Client: The target is a thioesterase from Bacteroidota, or possibly one domain of it. Its sequence is: MHENHFMNHLGFVVGKIEPGFIEGELRIEQHHKQQIGFLHGGVVATLADLAAGFASFTLVKKNQTVVTAEMKVSYLNPGLGPVAFCKGFVLKAGQKLIFAEAEIFTENNGILTLIAKGSATYAVIDTPV

My starting design is a 67-residue minibinder: MSLKERFNEIASKLFELKLELYELAEKIQESRDGEEAEELREEFREIHDRKQELKQEAKEIIRRMFQ

In silico complex, binder last:
């Protein structure tokens, strides 16, 4: 049984997950695009949120979780291509706040384009009931 | 199924559910029929609950990987 082939059928996939760091990719489909064919801004923001959020969550303790306190996304270039990549990484993990970033790229014919940057602050809280 | 494979199955579903909720919110805002709007809000609640369940499962998998 070849587990690798299972992952090829998913749209969004996390390829790397390490303490404070996430790499993922999205196979871009028509429903991810806005009317003129660029990646929808909401899709780009979702990639940033998931990448930075999961990266931050890898660093909290068993009885803790994170909630987004602030997220800013700067849209740098149109998202064009069959694939998007995201990186999420923690810059600083304090006891009450985690500061993280996300980088979103699209790839087309071997050329990567940085299309957005995310900057996030997460509050570290005790896990509710 | 491995922890990483299970995590990716959940993460892929979470991604698409977040996009569905966004789309439903737009439809609710645009609806002019009270019965249609209430049906859309019921769908939104169901998808939101599903998303919350998957989000907790994703977090538990991450805890098992690193904690």

Where does it sit?

Consultant: Its two helices lie across a site formed by target helices, strands and loops. All structures and outcomes here are computed, and none has been checked by experiment. Replacements are always in the binder, and the residues they touch belong to the target.

Client: Take I62N+F66N, in the second helix. I62 rests on target I17, F54, F57 and T58, and F66 on I17, E18, P19 and T58.

Consultant: Predicted binding is much weaker than for the start, our baseline, and no reliable pose emerges. Two polar amides probably cover this largely nonpolar patch poorly, though their effects can't be separated.

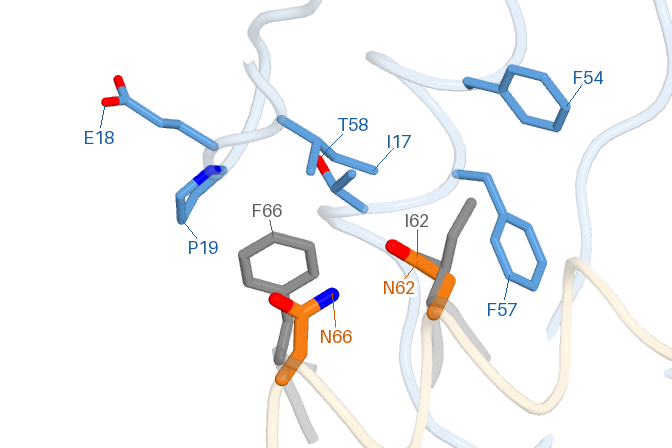
I62N+F66N overlaid on the earlier pose by target I17, F54, F57 and T58, with old side chains gray, new ones orange and target residues blue. Dashes in these pictures mark polar contacts in a single prediction; the discussion ignores those that don't recur across predictions.

Client: What about Y22Q, in the first helix? The tyrosine leans on target H40.

Consultant: That is expected to enhance affinity, and it becomes the baseline. Glutamine lies against G42 and hydrogen-bonds to its backbone and to T46. A slim amide seems to suit these polar groups better than a ring does.

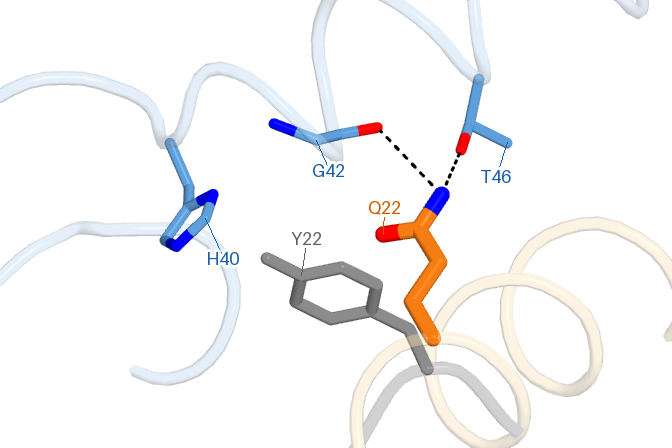
Y22Q with target H40, G42 and T46.

Client: And F7L? This first-helix phenylalanine touches target V14, I17 and F54.

Consultant: Predicted affinity is far lower. Leucine reaches only V14, and binder M65 also loses I17. Spanning the target's strand and helix apparently takes a larger side chain.

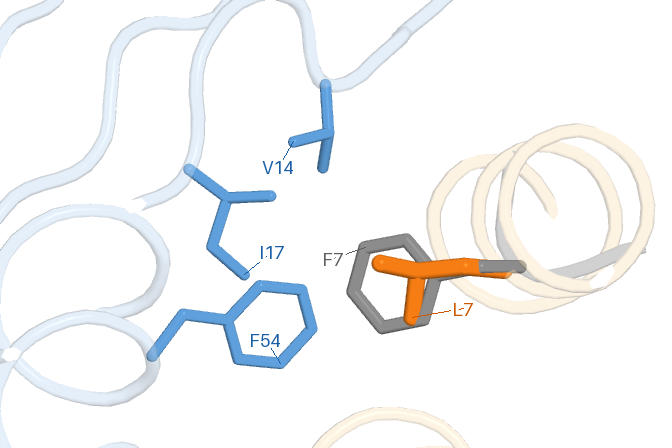
F7L with target V14, I17 and F54.

Client: F15, midway along that helix, nestles among target F12, L26, H32, V43, T46, L47 and L50. How does F15I fare?

Consultant: It is a poorer predicted binder. Isoleucine keeps F12, L26, V43 and T46 but loses the others, so it probably underfills the pocket.

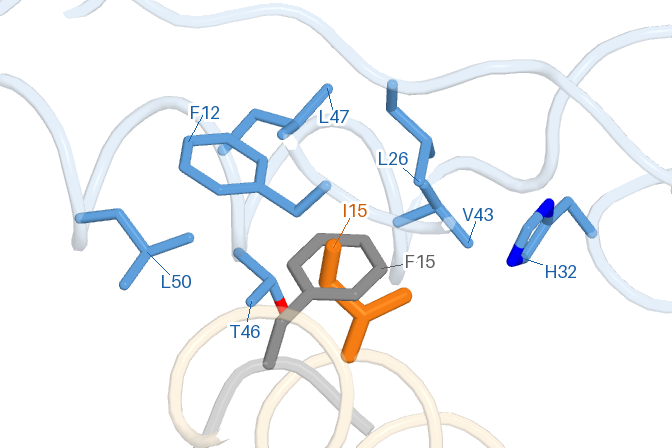
F15I with target F12, L26, H32, V43, T46, L47 and L50.

Client: And F15N, in the same pocket?

Consultant: Predicted binding is much weaker, and the binder's placement becomes uncertain. Asparagine gives up hydrophobic character as well as bulk, which likely explains the larger loss.

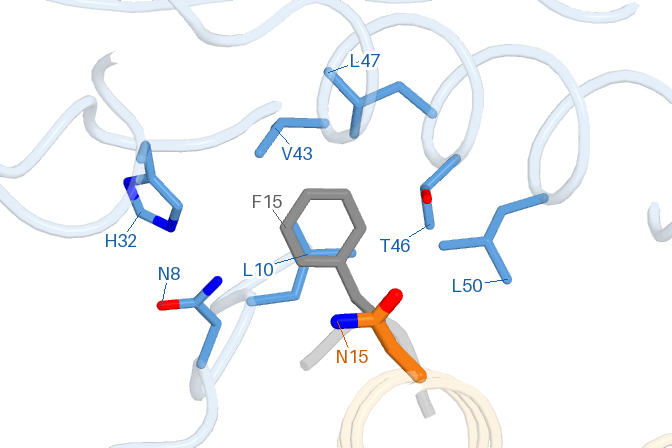
F15N with target H32, V43, T46, L47 and L50.

Client: A11, a turn earlier, sits against target F12. What does A11E do?

Consultant: It is expected to reduce affinity sharply, leaving no dependable pose. Glutamate presumably crowds a tight spot and puts charge against a nonpolar surface.

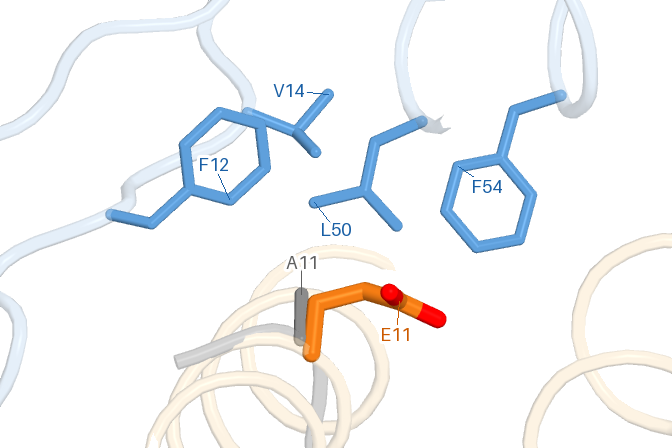
A11E with target F12, V14, L50 and F54.

Client: Consider E5Y, near the binder's N-terminus, where the glutamate contacts target F6.

Consultant: This is a far poorer predicted binder, with no trustworthy placement. The ring may be too bulky, but that lone contact doesn't explain so large a loss.

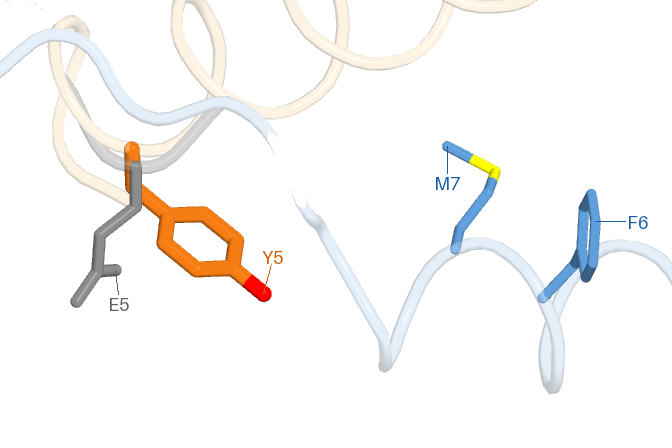
E5Y with target F6 and M7.

Client: N8, in the first helix, lies on target V13 and V14 and hydrogen-bonds to the V14 backbone. What about N8L?

Consultant: It is predicted to weaken binding greatly, and the model finds no convincing pose. Leucine is similar in size, but its side chain cannot hydrogen-bond, which may leave the strand's backbone unsatisfied.

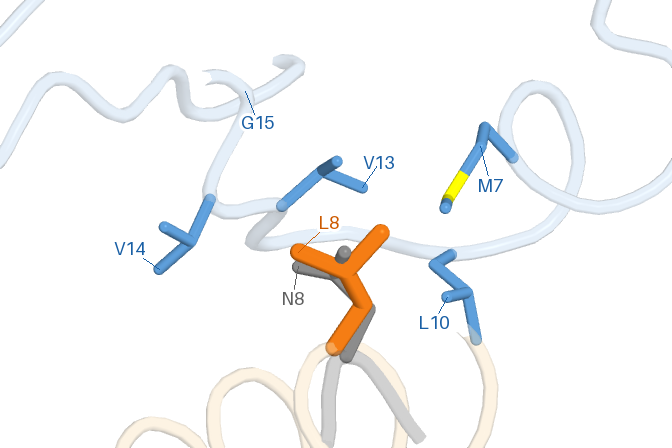
N8L overlaid on the earlier pose, with target V13, V14 and G15.

Client: And N8S, against that same strand?

Consultant: Predicted affinity is lower, though less drastically than with leucine. Serine retains the V14 bond and contact but loses V13. Asparagine seems to supply both the bond and useful reach.

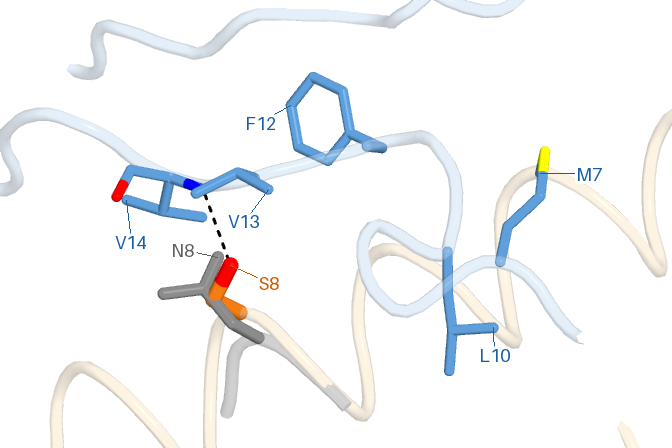
N8S with target F12, V13 and V14.

Client: Back at the F15 pocket, lined by target L26, V43, L47 and L50, how does F15D do?

Consultant: Predicted binding is far weaker, without a credible pose. Aspartate is too short to fill the pocket, and burying its charge would be costly.

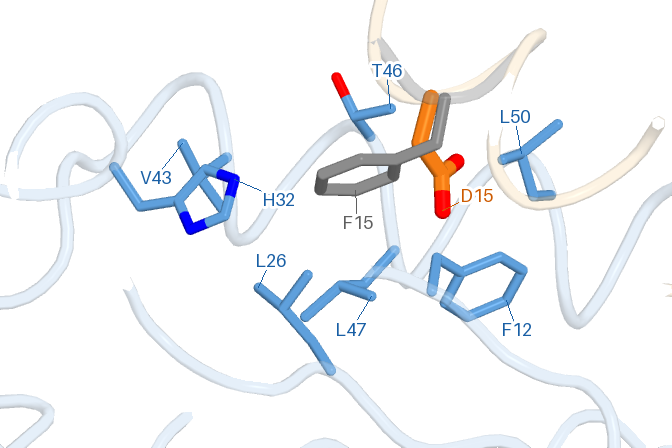
F15D overlaid on the earlier pose, with target F12, L26, V43, L47 and L50.

Client: K18, in the first helix, touches target T46 and L50 and forms a salt bridge with D49. What happens with K18Q?

Consultant: The design is a better predicted binder, so the baseline now carries Y22Q+K18Q. Glutamine touches only T46, while binder A11 and L14 pick up target F54, and binder K55 picks up F57. A small reseating may outweigh the lost salt bridge, but other contacts disappear too, so the cause is unclear.

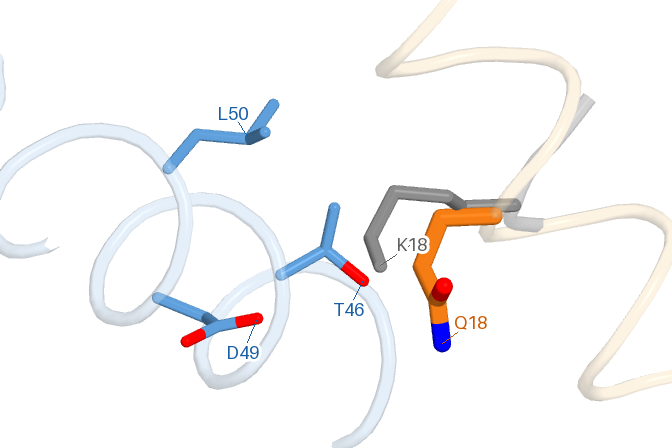
K18Q with target T46, D49 and L50.

Client: Now E16K+L19G, also in the first helix. E16 grazes target H31 and H32, and L19 rests on V43.

Consultant: The pair is expected to reduce affinity. The binder shifts, with lysine against H31 and glycine hardly reaching H31 or V43. Glycine removes a nonpolar contact and tends to loosen helices, but this design can't apportion the loss.

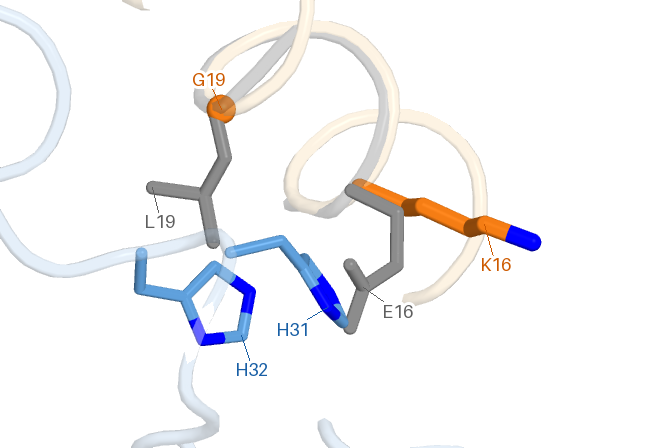
E16K+L19G with target H31 and H32, the old binder overlaid on the new pose.

Client: In the second helix, E60 only brushes target K62, while F66 covers I17, E18, P19 and T58. What of E60Y+F66L?

Consultant: Predicted affinity is about the same, and the baseline stays. Tyrosine finds no lasting partner, and leucine keeps only T58. Position 66 may tolerate a smaller hydrophobic residue, at least in this pairing.

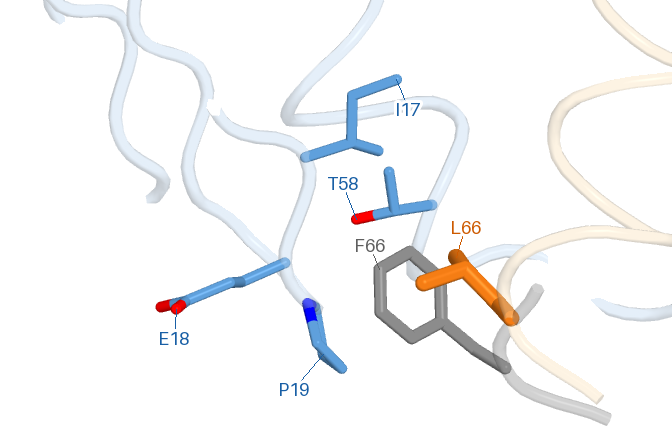
F66L with target I17, E18, P19 and T58.

Client: What about N8S+S12T? N8 holds target V13 and V14, and S12, a turn along, touches L10.

Consultant: This is predicted to weaken binding severely. Serine 8 touches V13 and still bonds to the V14 backbone, while threonine trades L10 for a bond to the F12 backbone. Binder F15 loses target F12. N8S alone costs less on the earlier baseline, so the branched threonine may add to the damage.

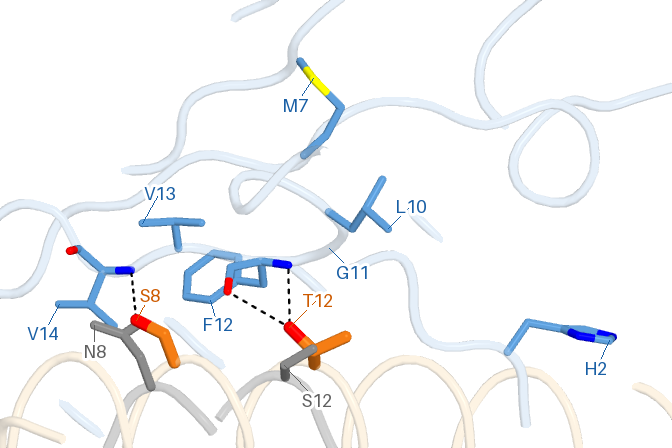
N8S+S12T with target L10, F12, V13 and V14.

Client: And F7P+Q56A? F7 spans target V14, I17 and F54, while Q56, in the second helix, skims T65 and T127.

Consultant: It is a much poorer predicted binder, and its pose is unresolved. Proline removes the ring and can distort a helix. Given F7L, it is the likelier cause, although neither replacement is isolated.

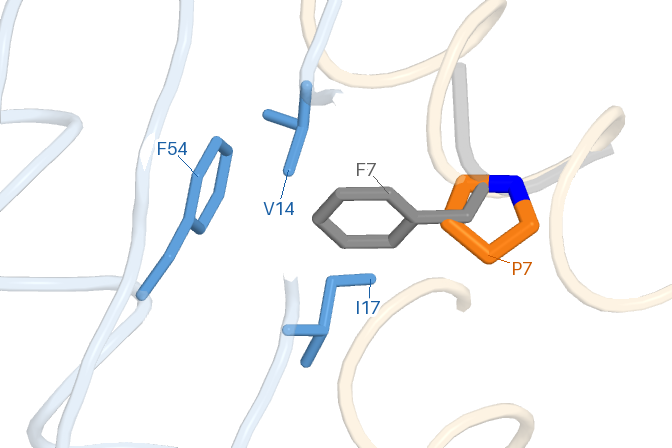
F7P overlaid on the earlier pose, with target V14, I17 and F54.

Client: Take E16K+Q56R. E16 has only glancing contact with target H31 and H32, as does Q56 with T65 and T127.

Consultant: Predicted binding is essentially unchanged, so we keep the baseline. Lysine just grazes L10, and arginine has no consistent partner. Both positions look peripheral, which points toward glycine as the problem in E16K+L19G.

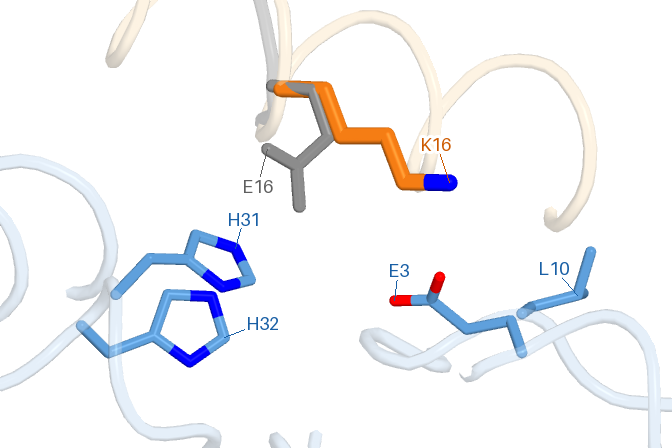
E16K with target E3, L10, H31 and H32.

Client: Q22 lies on target G42 and hydrogen-bonds to its backbone and to T46. How about Q22R?

Consultant: Predicted affinity is lower. Arginine preserves the G42 contact and the T46 bond but loses the backbone bond, which tyrosine also lacks. Glutamine's length and amide probably fit this spot more closely.

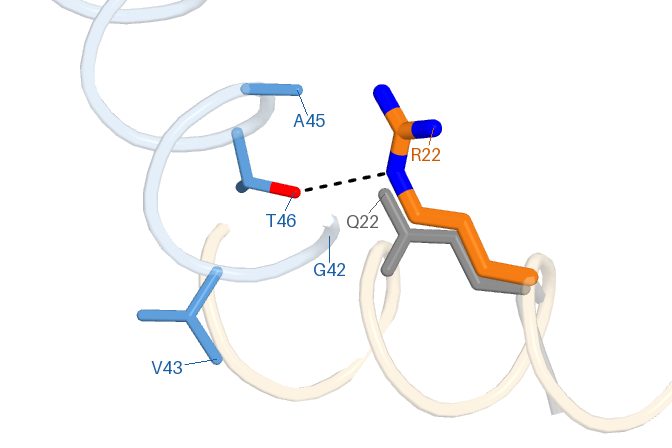
Q22R with target G42, V43, A45 and T46.

Client: In the second helix, K55 rests on target F57 and bonds to the V66 backbone, and R63 touches target K62. What does K55R+R63D do?

Consultant: It is predicted to strengthen binding and joins the baseline. Both new residues keep the same partners, so the contacts say little about why. Arginine may lie better on the F57 ring, and aspartate may complement the positive K62, but neither can be credited alone.

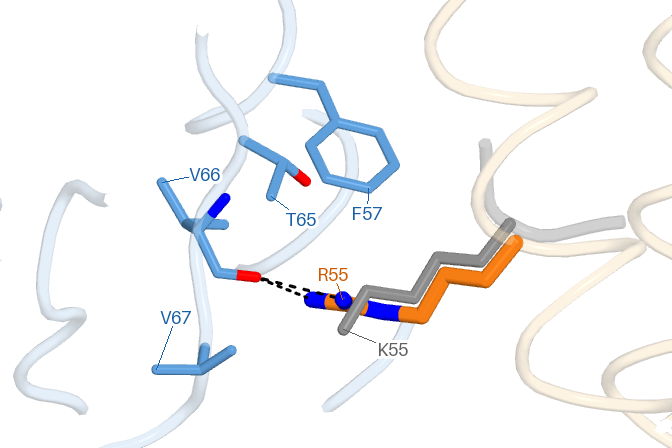
K55R with target F57, T65, V66 and V67.

Client: In this baseline, E16 hydrogen-bonds to target H31. What about E16P?

Consultant: That is expected to reduce affinity. Proline makes no sustained contact, and neighbouring binder F15 loses target H32. Since lysine can be tolerated here, a disturbed helix is a likelier reason than the missing bond.

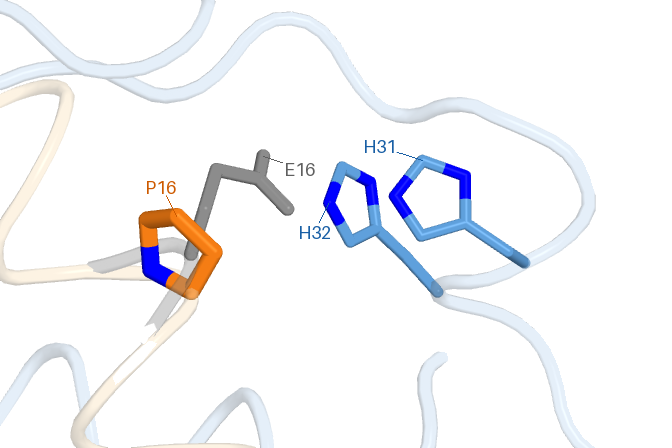
E16P with target H31 and H32.

Client: Which design is best overall?

Consultant: The one carrying K18Q+Y22Q+K55R+R63D. Its modelled interface is confident, and its predicted affinity is far higher than the start's. Its sequence is: MSLKERFNEIASKLFELQLELQELAEKIQESRDGEEAEELREEFREIHDRKQELRQEAKEIIDRMFQ

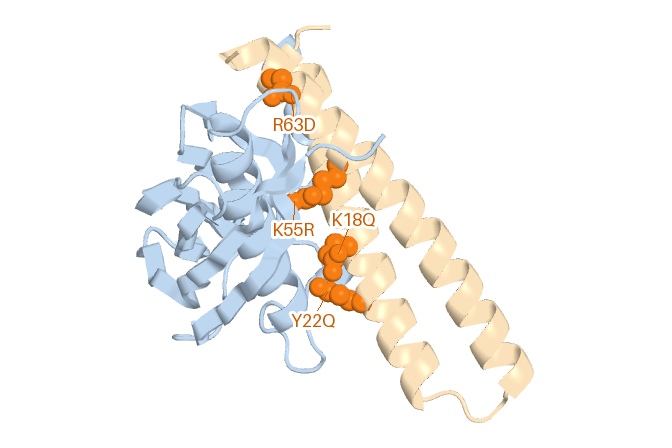
The final complex, with the target pale blue, the binder pale orange and side chains that differ from the start as orange spheres.

Client: So what does this target want from a binder?

Consultant: The predictions favor phenylalanine at binder position 15, filling the pocket around target L26, V43, L47 and L50, and at 7, bridging V14, I17 and F54. They favor small alanine at 11 and amides at 8 and 22, which bond to the target backbone at V14 and G42. Glutamine is preferred to lysine at 18, and glutamate to tyrosine at 5.

On the second helix, they favor hydrophobic residues at 62 and 66 over the patch around target T58, with R55 and D63 as a pair. Binder positions 16, 56 and 60 appear more forgiving, though that rests on paired replacements. Avoid shrinking the two first-helix rings, putting polar or charged groups on the nonpolar patches, or placing proline or glycine in the first helix.